# Fitting an antibody Fv to a bacterial maturase

The site on this Blastocatellia bacterium maturase mixes nonpolar helical surface with charged side chains, many of them arginines. An antibody has to cover the greasy parts without burying a charge that has no partner.

Target, possibly one domain of the protein: MCLQNQAISDPGSVKRVAEWCKKNRHRRVKDQFNRLNAKLRGYYNYYGVRGNYASLNEFFQQVQRLHLKWLNRRSQRQSYTWAGYRELIQCFALARPRIVGRTSCLIVSR

Starting Fv: VH: QVQLVQSGAEVKKPGESVKVSCKASGYTFEDFAMHWVRQAPGQGLEWMGWIFHFYGLDQYNEKFKGRVTITADKSTSTAYMELSSLRSEDTAVYYCARLGPDASYWGQGTTVTVSS VL: DIQMTQSPSSLSASVGDRVTITCKASQNIDGYLAWYQQKPGKAPKLLISSDNTLASGVPSRFSGSGSGTDFTLTISSLQPEDFATYFCQQTATGLFTFGQGTKVEIK

Predicted structure:
């Protein structure tokens, strides 16, 4: 039995990314993007089932907001704008949502 | 309003270098990447590289590695592209550009002609 | 390195025609594809950024579609001002590779 209408997500993953961004905000920016891309790709691989794109995109948007938030907690001289961050993620190619083509069914018990 | 104003046309001989400037106004220069893109006569667009001054980062098209240097000066809000060891096939219009997801902003272009 | 191949290299069309231009990437680019328009003697202009989002001020007759390696720009009803050269561009690797261009000419 497959649940075609339900989003599949992990709220704990958002919390872990928030904690990671906070603890690692002083790392070189290129290294931060490499690590975030590993986290994003891992999330897409696990949750990237058909019909779940909106949920992947929500996670992608939350990662961006959290990353920008903690980048802005590095220095008081200058704050990143959302516009600047959007160009930054192009330059570092932040990993975008991808359906991995799996046919996975969750069995709803109870 | 965003403006990118480039230096004037150049005529060069093979083996020389050229340095094109691009003065930005209407935004916080160092907060955004500056790209260089060229276009040979009758040909398509060829991306050369970018500089992101705030982060002290750059990236180059491998085709030009070793011949192109992209720099920036925050105090004058000016980016520079220098291409060395010029060849006739480097004859092109050279653009500076800010390439964002919602809009792009381009300089007027600088024609560089390389002839013997 | 990612190669971007457009087809056709040129086409002739009349006002009101539906025009389709394709762009193929040598590998999956995760939807990091933009479309630009360029008129003779002018700098390029962004039409469509990633995920088929129209750039500010671009008419709704322009649309993008596609995924993975295959992408399409469609002009639903060609207007006189749409005769130009169109380029795709990938940004998936921090290297901003353009396709070779497609010239749209009046028939």
């Amino acid at each position: 039995m497959c649940l075609q209408n339900q989003a599949i997500s992990d709220p704990g993953s958002v919390k872990r990314v928030a904690e990671w961004c906070k603890k690692n905000r002083h790392r070189r920016v290129k290294d931060q993007f490499n690590r975030l891309n590993a986290k994003l790709r891992g999330y897409y691989n696990y949750y990237g089932v058909r019909g779940n794109y909106a949920s992947l995109n929500e996670f992608f948007q939350q990662v961006q907001r959290l990353h920008l938030k903690w980048l802005n907690r590095r220095s008081q001289r200058q704050s990143y704008t959302w516009a600047g961050y959007r160009e930054l993620i192009q330059c570092f190619a932040l990993a975008r949502p991808r359906i991995v083509g799996r046919t996975s069914c969750l069995i709803v018990s109870r | 309003q965003v403006q990118l104003v480039q230096s004037g046309a150049e005529v060069k001989k093979p083996g020389e270098s050229v340095k094109v400037s691009c003065k930005a106004s209407g935004y916080t220069f160092e907060d955004f990447a500056m790209h260089w893109v060229r276009q040979a006569p009758g040909q398509g667009l060829e991306w050369m590289g970018w500089i992101f001054h705030f982060y002290g980062l750059d990236q180059y098209n491998e085709k030009f590695k070793g011949r192109v240097t992209i720099t920036a000066d925050k105090s004058t809000s000016t980016a520079y592209m220098e291409l060395s060891s010029l060849r006739s096939e480097d004859t092109a219009v050279y653009y500076c550009a800010r390439l964002g997801p919602d809009a792009s902003y381009w300089g007027q272009g600088t024609t560089v002609t390389v002839s013997s | 390195d990612i190669q971007m191949t457009q087809s056709p290299s040129s086409l002739s069309a009349s006002v009101g025609d539906r025009v389709t231009i394709t762009c193929k990437a040598s590998q999956n680019i995760d939807g990091y594809l933009a479309w630009y328009q360029q008129k003779p003697g002018k700098a390029p202009k962004l039409l469509i950024s990633s995920d088929n989002t129209l750039a500010s001020g671009v008419p709704s007759r322009f649309s993008g579609s596609g995924s993975g390696t295959d992408f399409t720009l469609t002009i639903s009803s060609l207007q006189p001002e749409d005769f130009a050269t169109y380029f795709c561009q990938q940004t998936a690797t921090g290297l901003f590779t353009f396709g070779q261009g497609t010239k749209v000419e009046i028939k």

Every structure and binding outcome here is computed, not measured. Numbering is sequential along each chain and follows no antibody scheme. Binder residues carry HC (heavy chain) or LC (light chain), and unprefixed residues belong to the target. Each design is made from and compared with the incumbent, the best so far, which at first is the starting Fv.

## 1. HC F54→G / HC Y55→F / LC D30→N

HC F54 rests against Q78 and Y80, and HC Y55 against V29, Y80 and L88. LC D30 pairs with R98 and hydrogen-bonds through its backbone to R96.

The predicted outcome is a wash, and the incumbent stays. HC F55 keeps the tyrosine's partners, so the hydroxyl appears unnecessary for packing. The other replacements leave only glancing contacts, and LC D51 loses its salt bridge to R96, with no evident net cost.

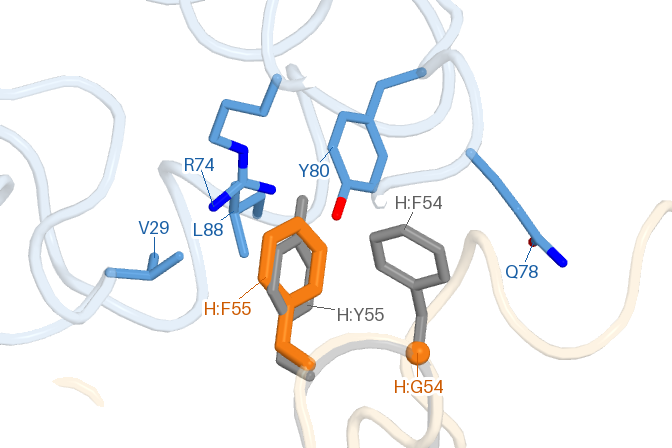
HC Y55→F / HC F54→G near V29, Q78, Y80 and L88, with old side chains gray, new ones orange and target residues blue. In every panel, a dashed line is a polar contact in that particular model; some don't hold up in repeat predictions, and the text doesn't count them.

## 2. HC H53→R / LC D30→N

HC H53 has no lasting contact with the target, while LC D30 engages R96 and R98.

These replacements are predicted to be neutral for binding and are not kept. HC R53 also finds no partner. LC N30 lies against R96 without the R98 salt bridge, which suggests that this pairing contributes little here.

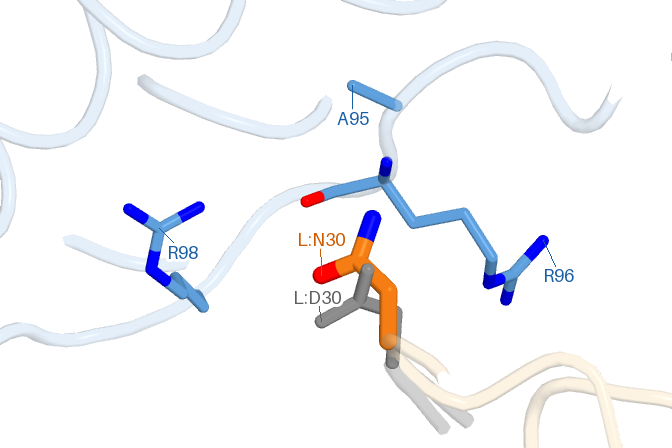
LC D30→N beside A95, R96 and R98.

## 3. HC A33→I / HC G100→V

Both small residues graze the helix, HC A33 at E87 and C91, and HC G100 at E87 and Q90.

Modelled engagement is reduced relative to the incumbent. HC I33 meets E87 and C91 more fully, while HC V100 adds nothing. HC F32, HC F52 and HC F54 lose G84, C91 and Y80 respectively, so the branched side chains may be displacing useful rings.

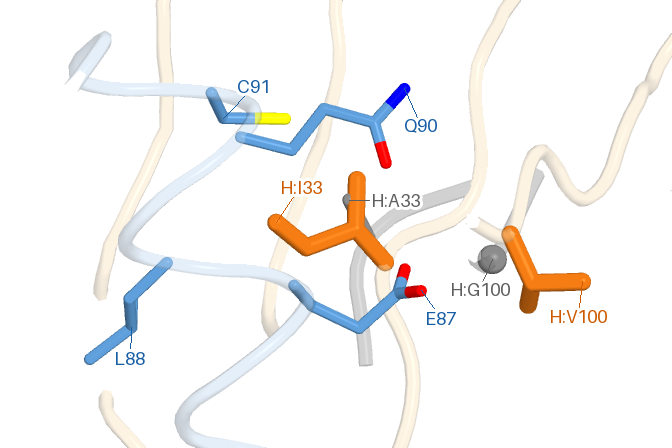
HC A33→I / HC G100→V facing E87, L88, Q90 and C91.

## 4. HC F54→Y / LC S50→F

HC F54 contacts Q78 and Y80, whereas LC S50 only brushes R96.

Predicted affinity increases, and this design becomes the incumbent. HC Y54 lies against R77, which gains a salt bridge from HC E30. LC F50 covers R86, I89 and R96, although LC D51 loses its R96 pairing. Rings stack well on arginine, a plausible benefit at either position, but neither replacement is isolated.

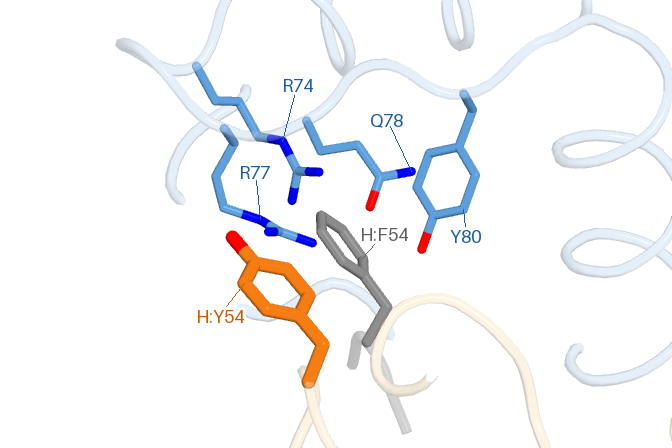
HC F54→Y among R74, R77, Q78 and Y80.

## 5. HC A33→V / HC Y54→R / LC G31→S

HC Y54 leans on R77, HC A33 skims C91, and LC G31 skims R96.

In silico, this looks like a downgrade. HC V33 gains a backbone hydrogen bond to E87 and LC S31 changes little. HC R54 leaves R77, and the salt bridge from HC E30 disappears. Repulsion between the arginines is a likely contributor.

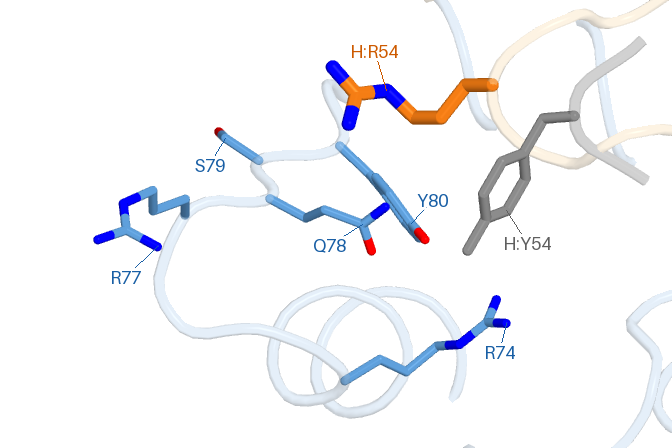
HC Y54→R near R77, Q78, S79 and Y80.

## 6. HC H35→R / LC Y32→K / LC A92→V

LC Y32 lies across A93, L94 and R96 and hydrogen-bonds to the L94 backbone. HC H35 just reaches C91, and LC A92 just reaches A93.

Against the incumbent, the computed result is a loss. The pose shifts, and HC R35 and LC V92 remain marginal. LC K32 gives up the tyrosine's interactions and puts a positive charge near R96, probably a poor exchange.

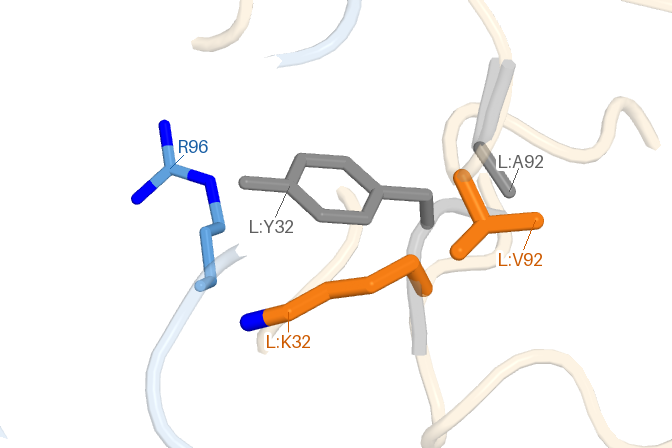
LC Y32→K / LC A92→V near R96, with the incumbent laid onto the new pose.

## 7. HC H35→Y / LC F50→W / LC T91→H

HC H35 grazes C91, LC F50 covers R86, I89 and R96, and LC T91 sits against Q90.

The combination is predicted to be detrimental to binding. LC W50 and LC H91 both hydrogen-bond to Q90, but LC F96 loses C91 and HC F52 loses F92. The new polar bonds, which compete with water, may not repay the disturbed packing.

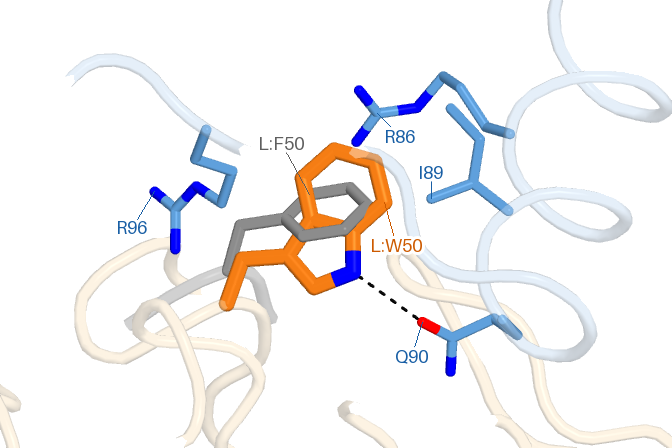
LC F50→W beside R86, I89, Q90 and R96.

## 8. HC W50→Y / HC F52→Y / HC L57→I

In CDR-H2, HC W50 brushes C91, HC F52 covers L88, C91 and F92, and HC L57 meets K30 and F92.

Predicted engagement falls below the incumbent's. HC Y50 remains peripheral, HC Y52 loses F92, HC I57 loses K30, and HC E30 separates from R77. This largely nonpolar patch seems sensitive even to conservative changes in shape or polarity.

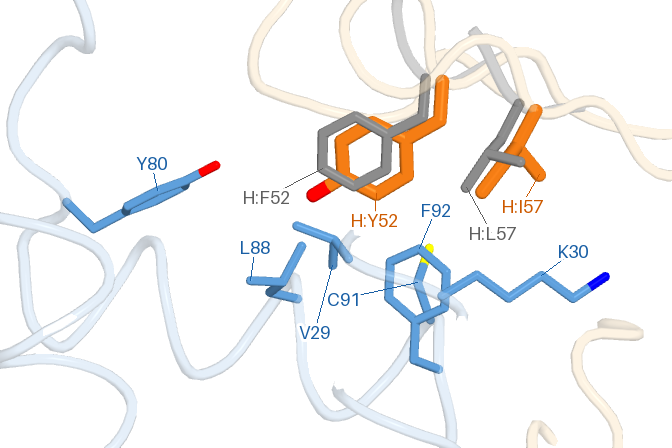
HC F52→Y / HC L57→I around K30, L88, C91 and F92.

## 9. HC F32→Y / LC F96→S

HC F32 rests on G84 and E87, and LC F96 on Q90 and C91.

Computed affinity holds, and the incumbent stays. In a shifted pose, HC Y32 keeps E87 and LC S96 has no stable partner. New contacts, including HC W50 with F92 and HC F52 with G84, may offset the missing ring.

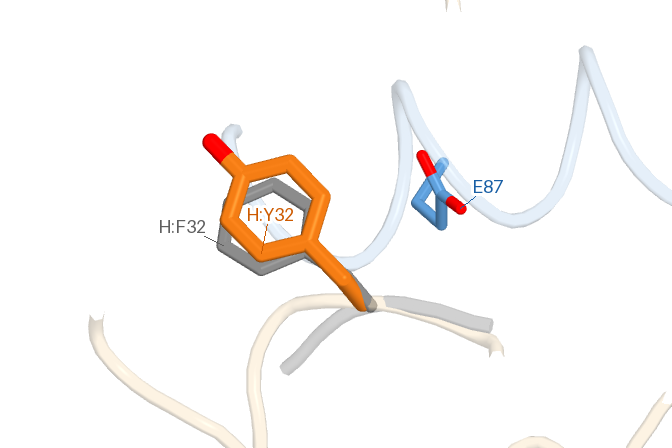
HC F32→Y at E87, with the incumbent laid onto the new pose.

## 10. HC D31→W / LC D30→E / LC T91→I

HC D31 pairs with R77, touches Q78 and bonds through its backbone to Y80. The LC D30 backbone bonds to R96, and LC T91 contacts Q90.

Checked computationally, the design looks like a step down. HC W31 spreads over R77, Q78 and Y80, LC E30 pairs with R41 and R98, and LC I91 keeps Q90. Losing the salt bridges to R77 and the contact between LC F96 and C91 may outweigh those additions.

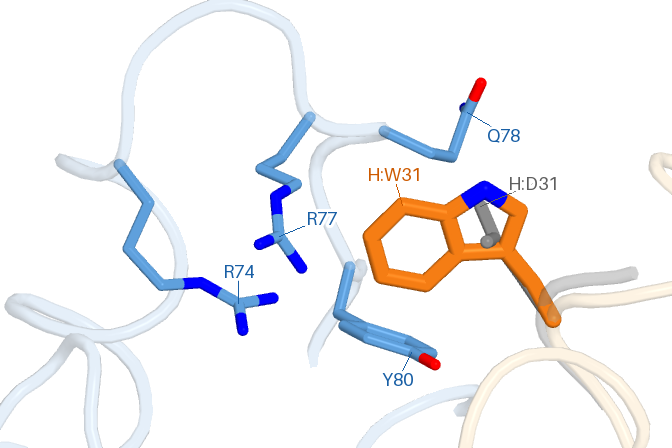
HC D31→W among R74, R77, Q78 and Y80.

## 11. HC F52→V / HC Y54→E / LC Y32→F

HC F52 covers L88, C91 and F92, and HC Y54 meets R77. LC Y32 spans A93, L94 and R96, bonding to the L94 backbone.

The predicted outcome is a large loss. The complex cannot be placed reliably, so new contacts are unknown. Valine probably underfills the nonpolar patch, and phenylalanine lacks the hydroxyl to bond with L94, but blame cannot be divided among the replacements.

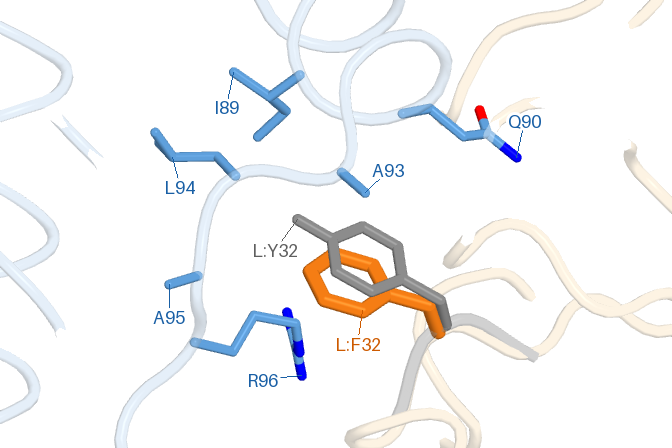
LC Y32→F near A93, L94 and R96, with the variant laid onto the incumbent's pose.

## 12. HC T28→E / HC F52→V / LC Y32→M

HC T28 has no steady partner. HC F52 sits on L88, C91 and F92, and LC Y32 on A93, L94 and R96.

This set is predicted to be strongly detrimental, again without a trustworthy pose. It shares with design 11 both HC F52→V and the removal of LC Y32, which implicates one or both positions.

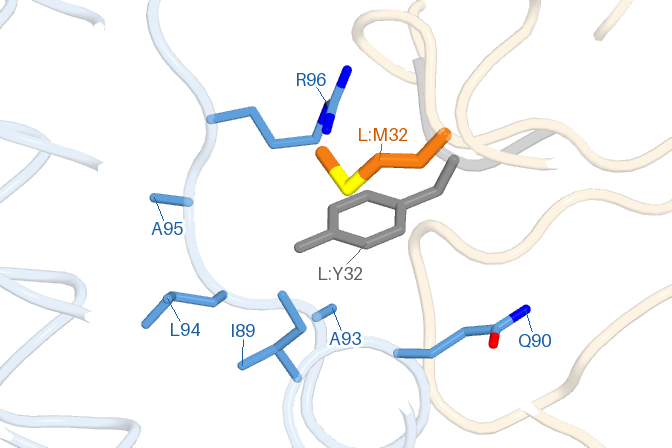
LC Y32→M near A93, L94 and R96, with the variant laid onto the incumbent's pose.

## 13. HC D31→H / HC Y55→F / LC F50→S

HC D31 engages R77, Q78 and Y80. HC Y55 contacts V29, Y80 and L88, with a hydrogen bond to Y80. LC F50 covers R86, I89 and R96.

Modelled engagement improves, making this the new incumbent. HC H31 keeps the backbone bond to Y80 and now lies against that residue, as does HC F52, while HC F55 retains its packing. Better enclosure of Y80 may outweigh the lost R77 salt bridges. The restored LC S50 only skims R96, so the ring added there in design 4 appears dispensable.

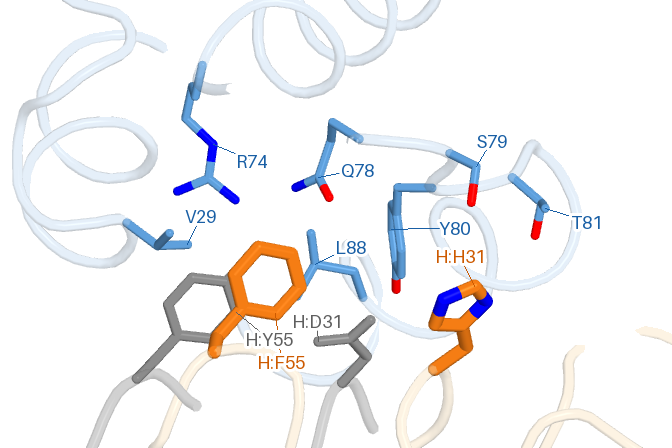
HC Y55→F / HC D31→H around V29, Q78, Y80 and L88.

## 14. HC Y54→G / LC D30→N

In this incumbent, HC Y54 rests on Y80, and LC D30 lightly touches R41, R96 and R98.

Expected affinity decreases. LC N30 gains a backbone bond to R96, but HC G54 scarcely reaches Y80, which also loses its bond from HC H31 and its contact with HC F52. Design 1 tolerates both replacements, so the ring's value may depend on neighbours such as HC H31.

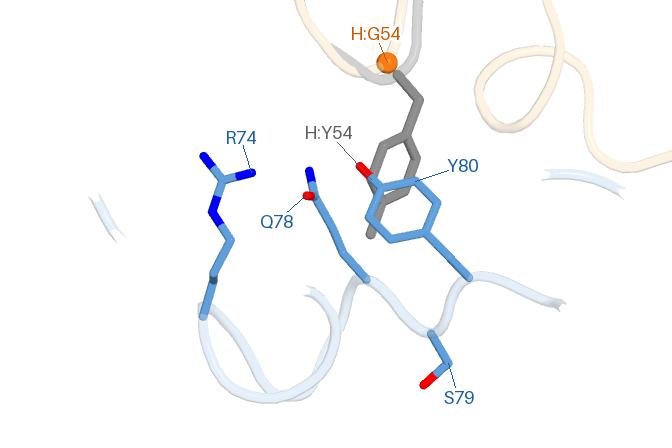
HC Y54→G near R74, Q78, S79 and Y80.

## 15. HC F29→L / LC T91→S

HC F29 makes no persistent target contact, and LC T91 grazes Q90 and A93.

In silico, the pair looks like a wash and is not carried forward. HC L29 and LC S91 are just as peripheral, which probably explains the tolerance. HC E30 regains R77, but HC K74 brings a like charge near that arginine.

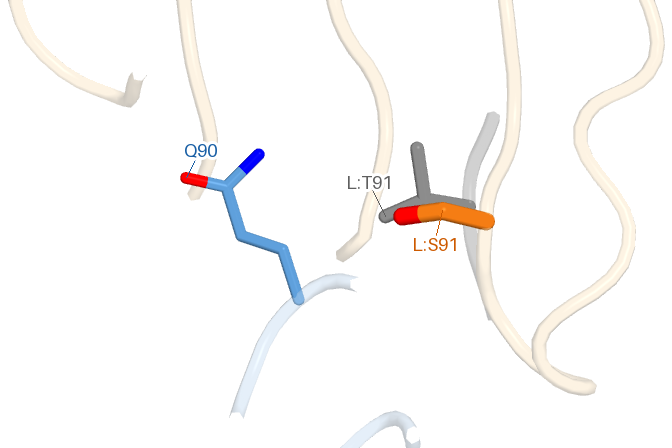
LC T91→S beside Q90.

## 16. HC H31→L / HC F32→N

HC H31 lies against Y80 and bonds to it through the backbone. HC F32 covers A83, G84 and E87.

Compared with the incumbent, the modelled outcome is a loss. HC L31 touches Q78 and Y80 without the backbone bond, and HC N32 trades its packing for a hydrogen bond to E87. A ring probably suits the flat surface at A83 and G84 better than a small amide does.

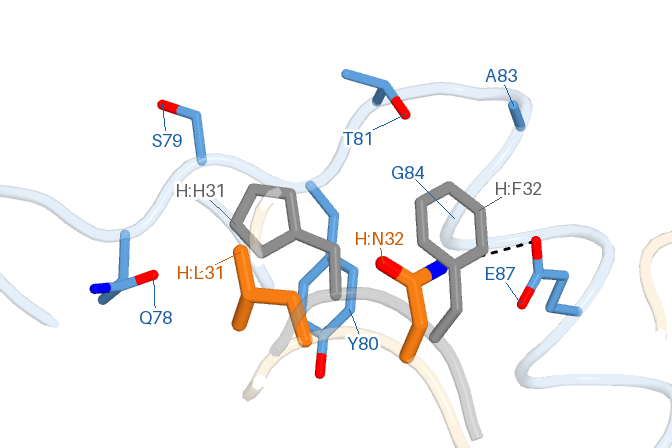
HC H31→L / HC F32→N along Q78, Y80, A83, G84 and E87.

## 17. LC D30→K / LC Y32→K

LC D30 sits at the fringe of R41, R96 and R98, while LC Y32 holds A93, L94 and R96.

The lysines are predicted to harm binding. LC K30 has no lasting contact, and LC K32 lies against R96 without the bond to L94. As in design 6, lost tyrosine contacts and charge repulsion are the likely causes.

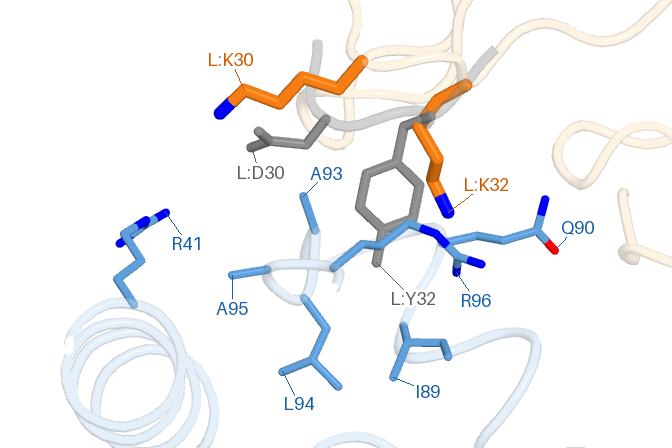
LC Y32→K / LC D30→K near R41, A93, L94 and R96.

## 18. HC F55→Y / LC D30→N / LC T91→S

HC F55 nestles against V29, Y80 and L88. LC D30 skims R41, R96 and R98, and LC T91 skims Q90 and A93.

Computed engagement is reduced, and the incumbent stays. HC Y55 keeps the same partners and both LC positions remain marginal, so the contacts do not explain the result.

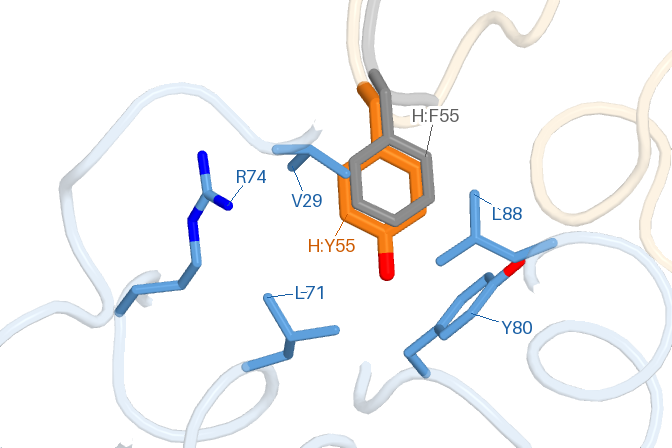
HC F55→Y among V29, L71, Y80 and L88.

## The resulting Fv

The best overall is design 13: VH: QVQLVQSGAEVKKPGESVKVSCKASGYTFEHFAMHWVRQAPGQGLEWMGWIFHYFGLDQYNEKFKGRVTITADKSTSTAYMELSSLRSEDTAVYYCARLGPDASYWGQGTTVTVSS VL: DIQMTQSPSSLSASVGDRVTITCKASQNIDGYLAWYQQKPGKAPKLLISSDNTLASGVPSRFSGSGSGTDFTLTISSLQPEDFATYFCQQTATGLFTFGQGTKVEIK

It differs from the start by HC D31→H / HC F54→Y / HC Y55→F, with the LC back at its original sequence. Its interface is confidently modelled, and it is predicted to bind better than the starting Fv.

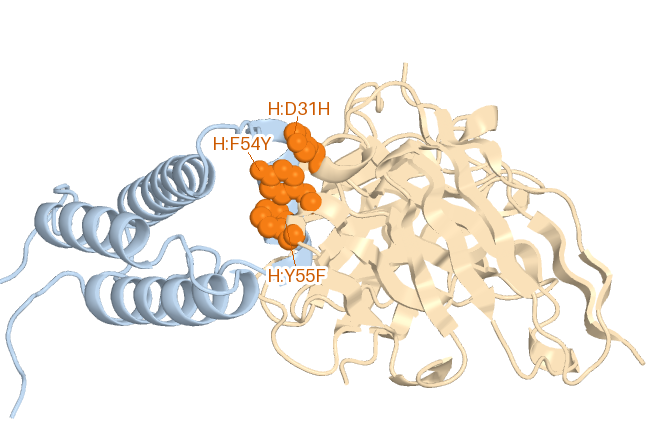
The whole final complex, with the target pale blue, the binder pale orange and side chains that differ from the start as orange spheres.

## What this target wants

The predictions favor a cluster of rings around Y80 and the nonpolar surface of V29, L88, C91 and F92. HC H31, HC F52, HC Y54 and HC F55 supply it, flanked by HC W50 and the aliphatic HC L57. They also favor a ring at HC 32 against the helix, and tyrosine at LC 32, where it can both cover the loop and bond to the L94 backbone. Because replacements always come in groups, these preferences are inferences.

In CDR-H3, HC R98 pairs with E87, HC D102 pairs with R86, and HC P101 rests on R86 and Q90, though none is tested by replacement. HC F29, HC H53 and LC F96 each tolerate the one change tried.

The predictions argue most strongly against shrinking HC F52 while replacing LC Y32. They also disfavor positive charge at LC 32 or HC 54, next to target arginines, and added bulk at HC 33, HC 35 or LC 91. Extra hydrogen bonds and salt bridges are an unreliable guide to predicted binding here, especially when they cost existing packing.